Student: The target is the TATA-box-binding protein of a Euryarchaeota archaeon: MSDEGLKSENGEMLAEFSLGKAVLLELANERFNDINLDNNINALRIDAKRHECRIILFSNGKGIVLGQKSRKVIELAVSYWKNLLEKEGTLA

The starting nanobody, numbered sequentially, is: EVQLQESGGGLVQAGGSLRLSCAASGSSISNYDAGWYRQAPGKQREVVAVISYDGSTYYVDSVKGRFTISRDNAKNTVYLQMNSLKPEDTAVYYCNVWKYYGKITSEWGKGTLVTVSS

Modelled complex:
């Protein structure tokens, strides 16, 4: 995880990331209440409540994190969701 | 319930500029994230720009430095300023807003066509 985010005036930043694996979008949507599949953009919208941020995750495994102020917390959020998605067999 | 209406699309020559507007009605979108997406013929809809409710922005690499997403919460409107337009920018542009409230709430506009001629 090495993406740079742009800070907002509240100190929040938007960060890019890659899981390095494709995402089985329909399966992930079925497994997680905090996930909503948007077929219009082939992406998941994730309410990452634990880390107080929001994630858009595309089928190719790339994504963006919105609404977090700390790069360290962003990295934890991505790692947390990567592990959950792997555990449920939703990464290819 | 939020309804979205895009405007500002049209025909423009390469190098030109357009400003797209996405007017929301029904409810305030001040606590929604918003974005602009585009779909060229035969392609899937792709992200162009995103703006969070607190104002932070994201742009896909192909538009960085040329496009600017902004919002005016007093007018309940999201904008996309498109400068230095290229034929490759030709697409239908869609506005989308979303927020979390128990579950994800998401609304899409109907789209506005942008055609960039060489």
């Amino acid at each position: 995880m090495s993406d740079e985010g742009l800070k907002s005036e509240n100190g929040e930043m938007l960060a890019e990331f890659s899981l390095g694996k494709a995402v089985l979008l329909e399966l992930a949507n079925e497994r997680f209440n905090d996930i909503n599949l948007d077929n219009n953009i082939n992406a998941l919208r994730i309410d990452a409540k634990r880390h107080e941020c929001r994630i858009i995750l595309f089928s190719n495994g790339k994504g963006i994190v919105l609404g977090q102020k700390s790069r360290k917390v962003i990295e934890l959020a991505v790692s947390y969701w990567k592990n959950l998605l792997e555990k449920e067999g939703t990464l290819a | 319930e939020v309804q979205l209406q895009e405007s500002g699309g049209g025909l423009v020559q390469a190098g030109g500029s357009l400003r797209l507007s996405c007017a929301a009605s029904g409810s305030s979108i001040s606590n929604y994230d918003a974005g602009w997406y585009r779909q060229a013929p035969g392609k899937q809809r792709e992200v162009v720009a995103v703006i969070s409710y607190d104002g932070s922005t994201y742009y896909v690499d192909s538009v960085k430095g040329r496009f600017t997403i902004s919002r005016d919460n007093a007018k309940n409107t999201v904008y996309l300023q498109m400068n230095s337009l290229k034929p490759e920018d030709t697409a239908v542009y869609y506005c989308n807003v979303w927020k979390y409230y128990g579950k994800i709430t998401s609304e899409w506009g109907k789209g506005t066509l942008v055609t960039v001629s060489s």

Tutor: Every effect described here rests on a model's assessment of a predicted interface, so neither structures nor outcomes are measured.

Student: The first mutant is D54Y+T57I, in CDR2. Binder D54 lies against the like-charged target E12, while T57 grazes target L6 and L14. What happens?

Tutor: The pair is predicted to be neutral, so the starting design remains the incumbent. Y54 rests on target N10 and E12, and I57 stays peripheral. Removing that charge clash is apparently not enough here.

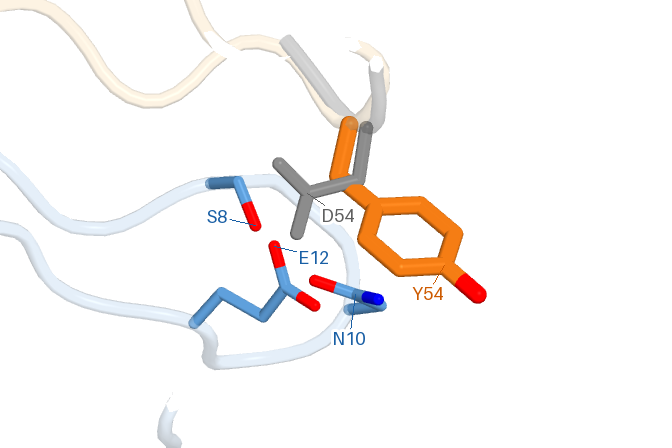
D54Y near target S8, N10 and E12, with the old side chain gray, the new one orange and target residues blue. These views use one predicted model apiece and draw its polar contacts as dashes; the text follows the consensus of the predictions, so the two can differ.

Student: What about V50N+T57A? Binder V50, also in CDR2, packs against target I64, and T57 makes only glancing contacts.

Tutor: Predicted affinity is lower. N50 meets target L66 instead, A57 just brushes target E12, and binder D33 loses its packing on target R54. A polar amide probably suits this hydrophobic patch poorly, though neither swap is isolated.

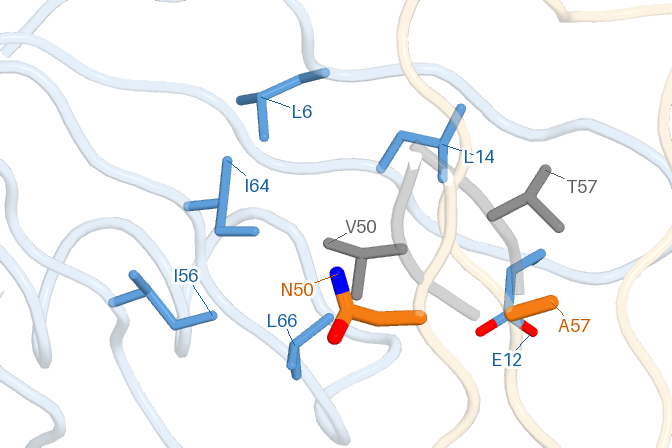
V50N+T57A with target L6, E12, L14, I56, I64 and L66.

Student: In CDR3, Y100 hydrogen-bonds to the backbone of target I46 and lies against I46, D47 and R54. Binder S106 hardly reaches target D38 and R45. How does Y100F+S106N fare?

Tutor: It is far more likely to bind, by the model, and becomes the incumbent. F100 gives up the hydrogen bond but adds packing on target R45. N106 hydrogen-bonds to target D38 and also leans on R45. The longer amide may bridge a gap that serine leaves open, but either swap could contribute.

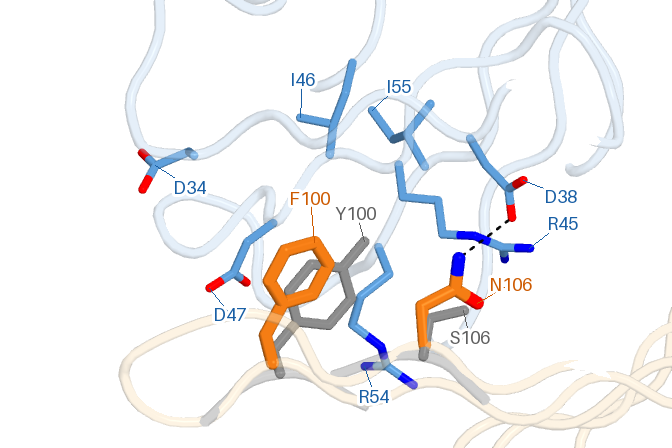
Y100F+S106N with target D38, R45, I46, D47 and R54.

Student: And I104Y? That CDR3 isoleucine sits against target N36 and R45.

Tutor: The swap is predicted to be beneficial and is carried forward. Y104 has the same partners, but its flat ring plausibly covers the arginine better. Farther away, binder D54 gains a hydrogen bond to target S8, so the effect may not be purely local.

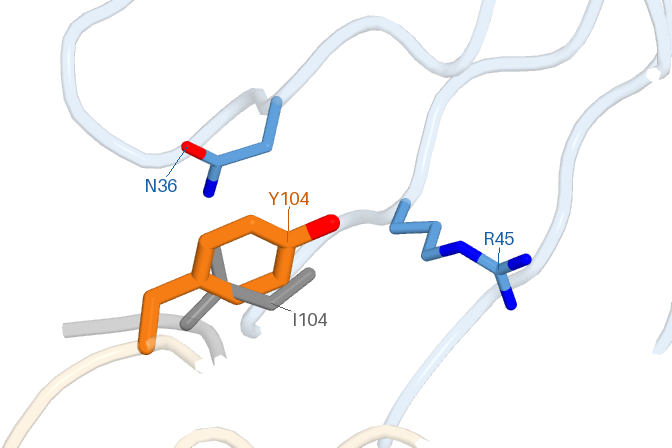
I104Y with target N36 and R45, the old binder laid onto the new pose.

Student: Binder N106 hydrogen-bonds to target D38 and packs on R45. What does N106D do?

Tutor: It lowers predicted affinity. The hydrogen bond disappears, leaving two carboxylates close together. Asparagine and aspartate are nearly the same shape, so the likely cause is trading a donor for a repelling charge.

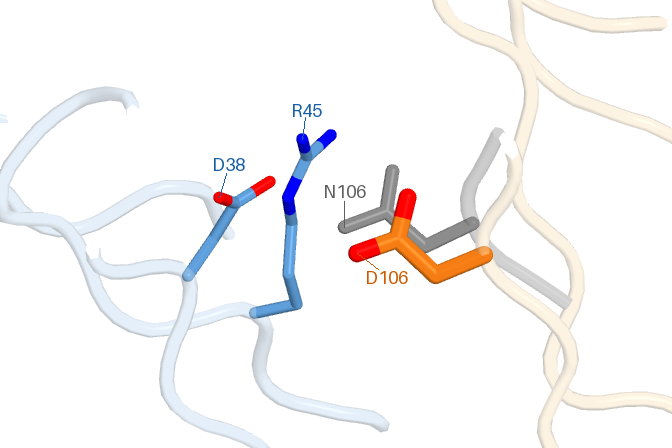
N106D with target D38 and R45.

Student: Suppose it comes as T57R+N106D. In the incumbent, T57 skims target G5, L6 and L14, and N106 bonds to target D38.

Tutor: This mutant is less likely to bind, by the model. R57 forms a salt bridge with target E9, and D106 forms one with target R45, but D106 still sits near D38. Two new salt bridges apparently fail to offset that mismatch.

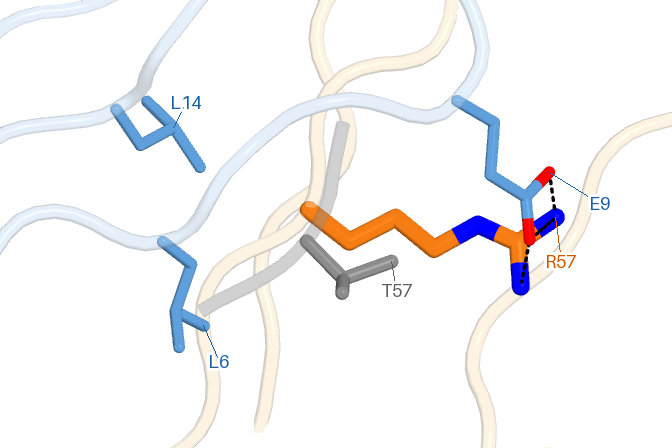
T57R with target L6, E9 and L14.

Student: Next is Y58L+F100Y. Binder Y58, in CDR2, covers target L14, E16 and I64, while F100 contacts target R45, I46, D47 and R54.

Tutor: Predicted affinity is about unchanged, and the incumbent stays. L58 keeps those partners and adds target A15. Y100 leaves target R54 and hydrogen-bonds to N36 and the backbone of D34, N36 and R45. Those bonds may merely replace bonds to water, or the two swaps may cancel.

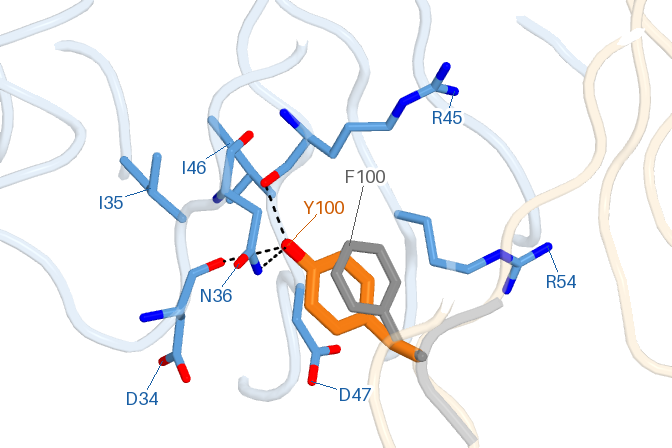
F100Y with target D34, N36, R45, I46, D47 and R54.

Student: How about D54R+Y58L? Binder D54 now bonds to target S8 but remains beside E12, and Y58 lies over target L14, E16 and I64.

Tutor: Together they are predicted to be beneficial, making a new incumbent. Binder R54 rests on target N10 and forms a backbone hydrogen bond with it, while L58 again reaches target A15. Binder S52 and S56 gain hydrogen bonds to target E12, and S56 another to S8. Removing the acid may let the serines engage E12, although the credit cannot be split between the swaps.

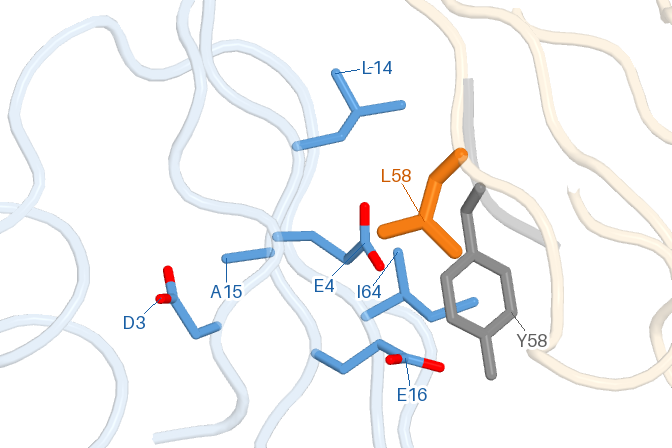
Y58L with target L14, A15, E16 and I64.

Student: Then comes L58Y+W98D. L58 contacts target L14, A15, E16 and I64, and W98, in CDR3, spans target R45, R54, I56 and L66.

Tutor: The model makes this one less likely to bind. Y58 hydrogen-bonds to target E16. D98 forms a salt bridge with target R45 but loses the tryptophan's other partners. Since earlier incumbents carried Y58, the missing indole is the stronger suspect.

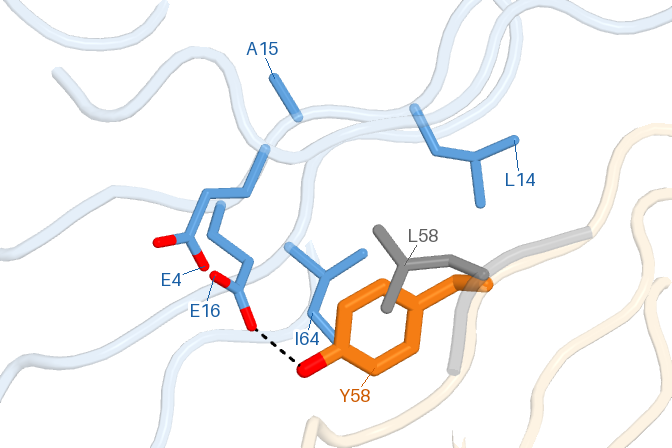
L58Y with target L14, A15, E16 and I64.

Student: What of W98V+N106F? Binder W98 has that same broad footprint, and N106 now hydrogen-bonds to both target D38 and R45.

Tutor: Predicted affinity is much lower. V98 reaches only target R45, and F106 lies against D38 and R45 without hydrogen bonds. Valine is probably too small to replace the indole, and phenylalanine cannot satisfy charged partners. Either could dominate the loss.

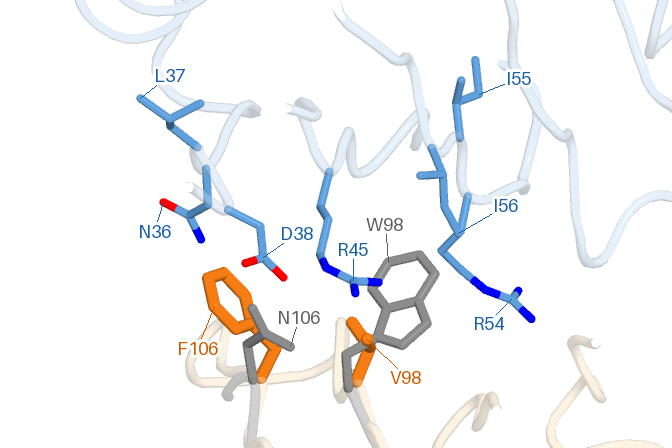
W98V+N106F with target D38, R45, R54 and I56.

Student: Binder S52 hydrogen-bonds to target E12. What is the prediction for S52N?

Tutor: It is predicted to be deleterious. N52 keeps that bond and adds contact with target L14. However, binder S56 loses its earlier bond to E12 and takes the backbone instead, binder R54 loses its bond to target N10, and V50 slips from target I64 to L66. The larger side chain seems to unsettle its neighbours.

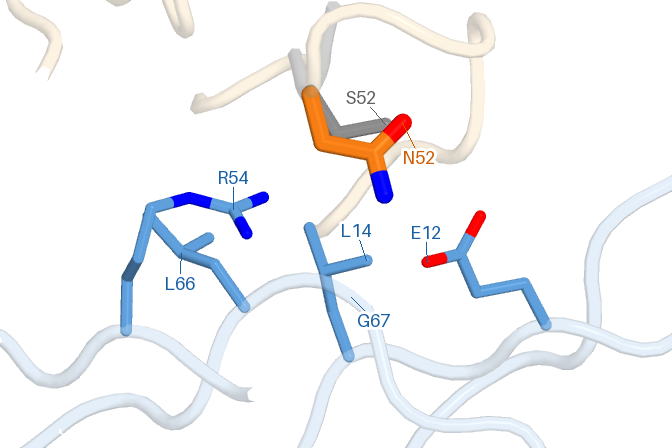
S52N with target E12, L14, R54 and L66.

Student: And R54F on the binder, where the arginine rests on target N10 and shares a backbone hydrogen bond with it?

Tutor: By the model, it is about as likely to bind, so the arginine stays. F54 lies against target N10 and E12 without that bond. A positive charge here therefore looks unnecessary.

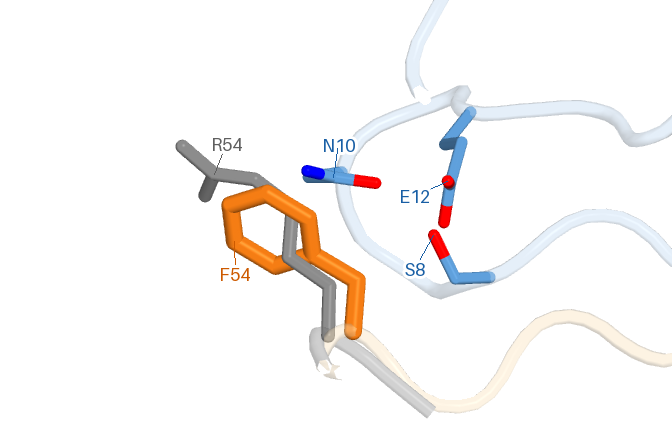
Binder R54F with target S8, N10 and E12.

Student: L58H+N96I changes the leucine over target L14, A15, E16 and I64, and the CDR3 asparagine that hydrogen-bonds to target R45. How does it do?

Tutor: It is predicted to be strongly deleterious. The model cannot place this nanobody reliably, so there are no new contacts to interpret. Isoleucine cannot make the asparagine's bond, and histidine is more polar than leucine, but the cause remains unresolved.

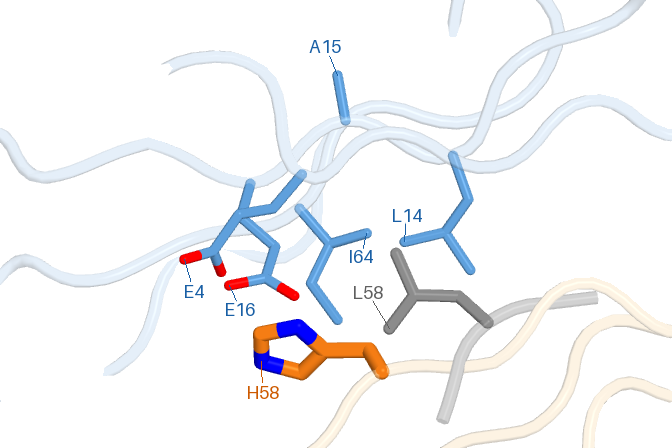
L58H with target L14, A15, E16 and I64.

Student: In CDR1, D33 forms a salt bridge with target R54 and touches target L66. What follows from D33R?

Tutor: Predicted affinity falls sharply, and no trustworthy arrangement of the complex emerges. Judging from the incumbent, the reversal would replace an attractive pair with two neighbouring arginines, adding bulk as well as repulsion.

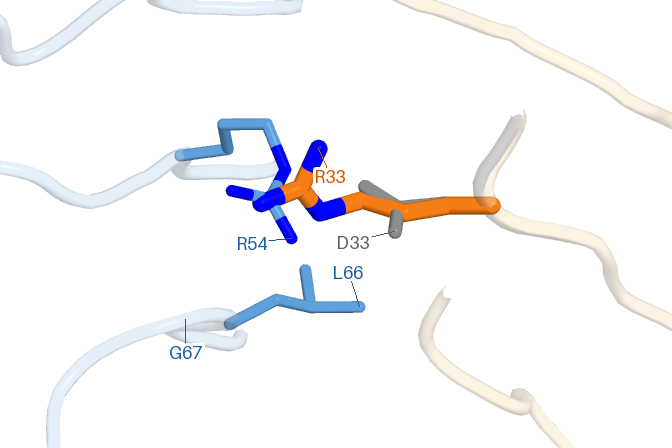
D33R laid onto the earlier design's pose, with target R54, L66 and G67.

Student: What about S52I+R54G? Binder S52 bonds to target E12, and binder R54 contacts target N10.

Tutor: That mutant is far less likely to bind, by the model. I52 presses against target E12, L14 and L66 with no hydrogen bond, while G54 only skims the target loop. Binder V47 and V50 lose their packing on target F58 and I64. Bulk at 52 may displace this face, and glycine may loosen CDR2.

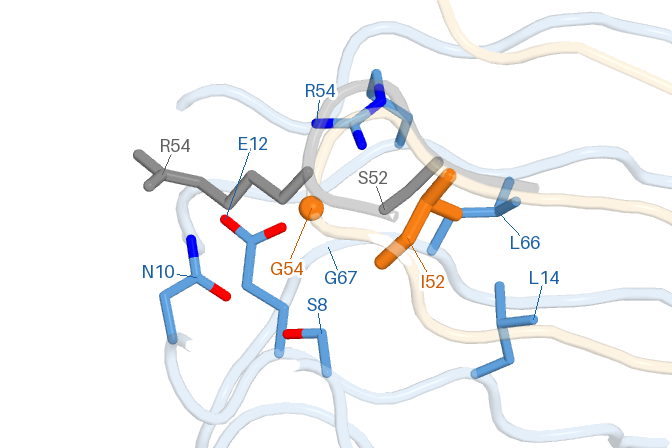
S52I+R54G with target N10, E12, L14 and L66.

Student: And R54I alone, again replacing the binder arginine against target N10?

Tutor: It is predicted to be neutral and is not kept. I54 retains the backbone hydrogen bond to N10 and also contacts target E12. With arginine, phenylalanine and isoleucine faring alike, this position appears tolerant.

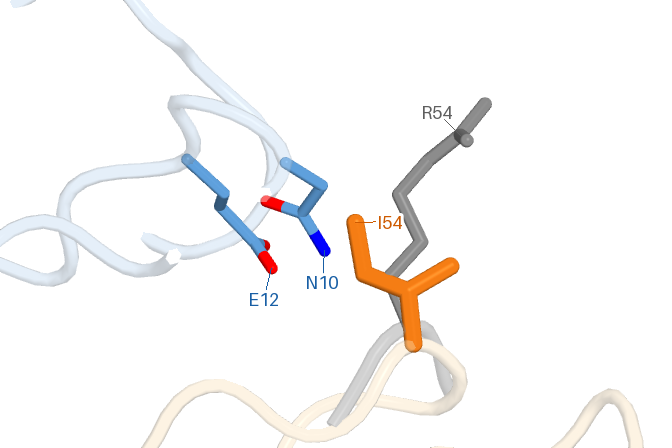
Binder R54I with target N10 and E12.

Student: Binder Y53, in CDR2, leans on target R54. What does Y53W give?

Tutor: Predicted affinity is essentially the same, so tyrosine remains. W53 only grazes the arginine, suggesting that close packing from this position matters little.

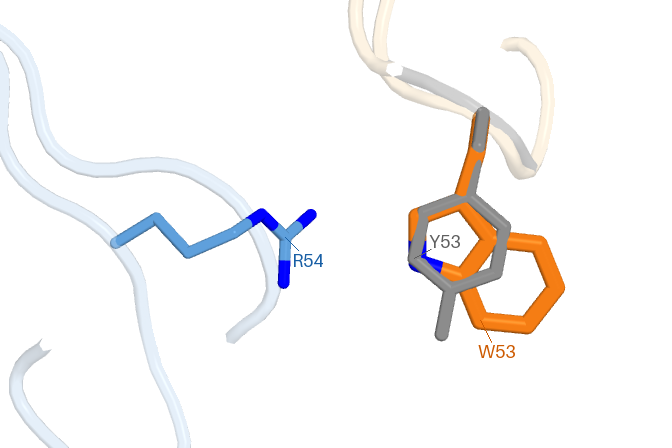
Y53W with target R54.

Student: How does S52A+Y104S fare? Binder S52 supplies its bond to target E12, and Y104 covers target N36 and R45.

Tutor: The pair is predicted to be deleterious. A52 loses the bond. S104 hydrogen-bonds to target N36 but no longer covers R45, and binder R54 gains a salt bridge with target E12. These new polar contacts presumably do not repay the lost hydroxyl and ring, whose separate costs are unknown.

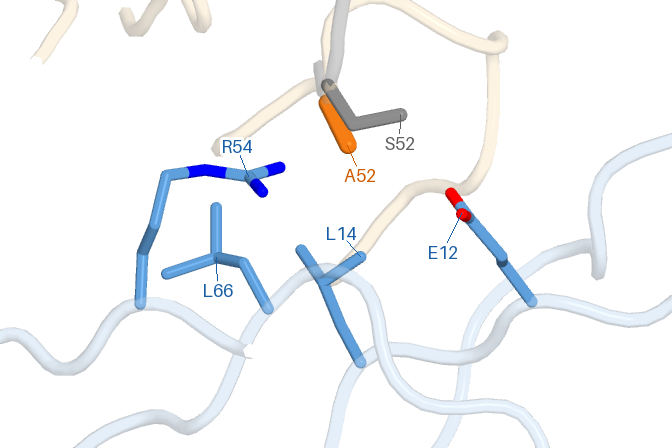
S52A with target E12, L14, R54 and L66.

Student: Which design is best overall?

Tutor: The incumbent carrying D54R+Y58L+Y100F+I104Y+S106N. Its predicted affinity is far higher than the starting design's, and the model is confident of its interface.

Its sequence is: EVQLQESGGGLVQAGGSLRLSCAASGSSISNYDAGWYRQAPGKQREVVAVISYRGSTLYVDSVKGRFTISRDNAKNTVYLQMNSLKPEDTAVYYCNVWKFYGKYTNEWGKGTLVTVSS

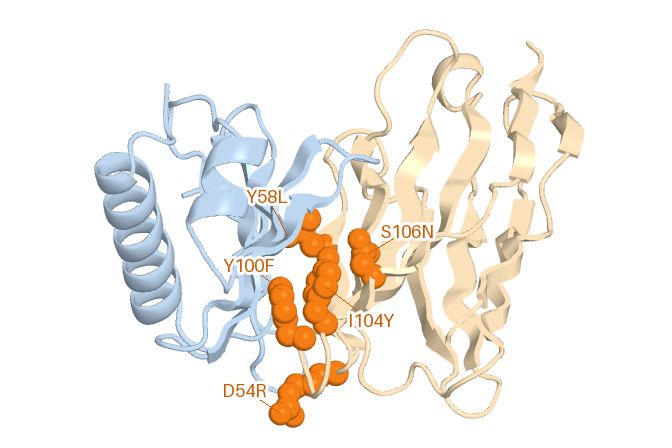
The whole final complex, target pale blue and binder pale orange, with side chains that differ from the start as orange spheres.

Student: So what does this target want from a binder?

Tutor: The predictions favor aromatic cover around its two arginines, R45 and R54. Binder W98 spans both and reaches target I56 and L66, with F100 alongside and Y104 over R45. They also favor well-matched polar partners: an acid at binder 33 for target R54, a neutral amide at 106 for target D38 and R45, and probably N96 for R45.

In CDR2, they favor a small serine at 52 for target E12, supported by S56, and hydrophobic V50 and L58 against target I64 and L14. Framework Y37, V47 and W108 cover target I41, F58 and D38, though no swap tests them. Binder 53 and 54 allow some variety.

The predictions argue against an arginine facing target R54, an acid beside target D38, extra bulk at binder 52 and, less directly, shrinking W98 or Y104. An added salt bridge or hydrogen bond is no assurance of higher predicted affinity when it comes with lost packing or a like-charged neighbour.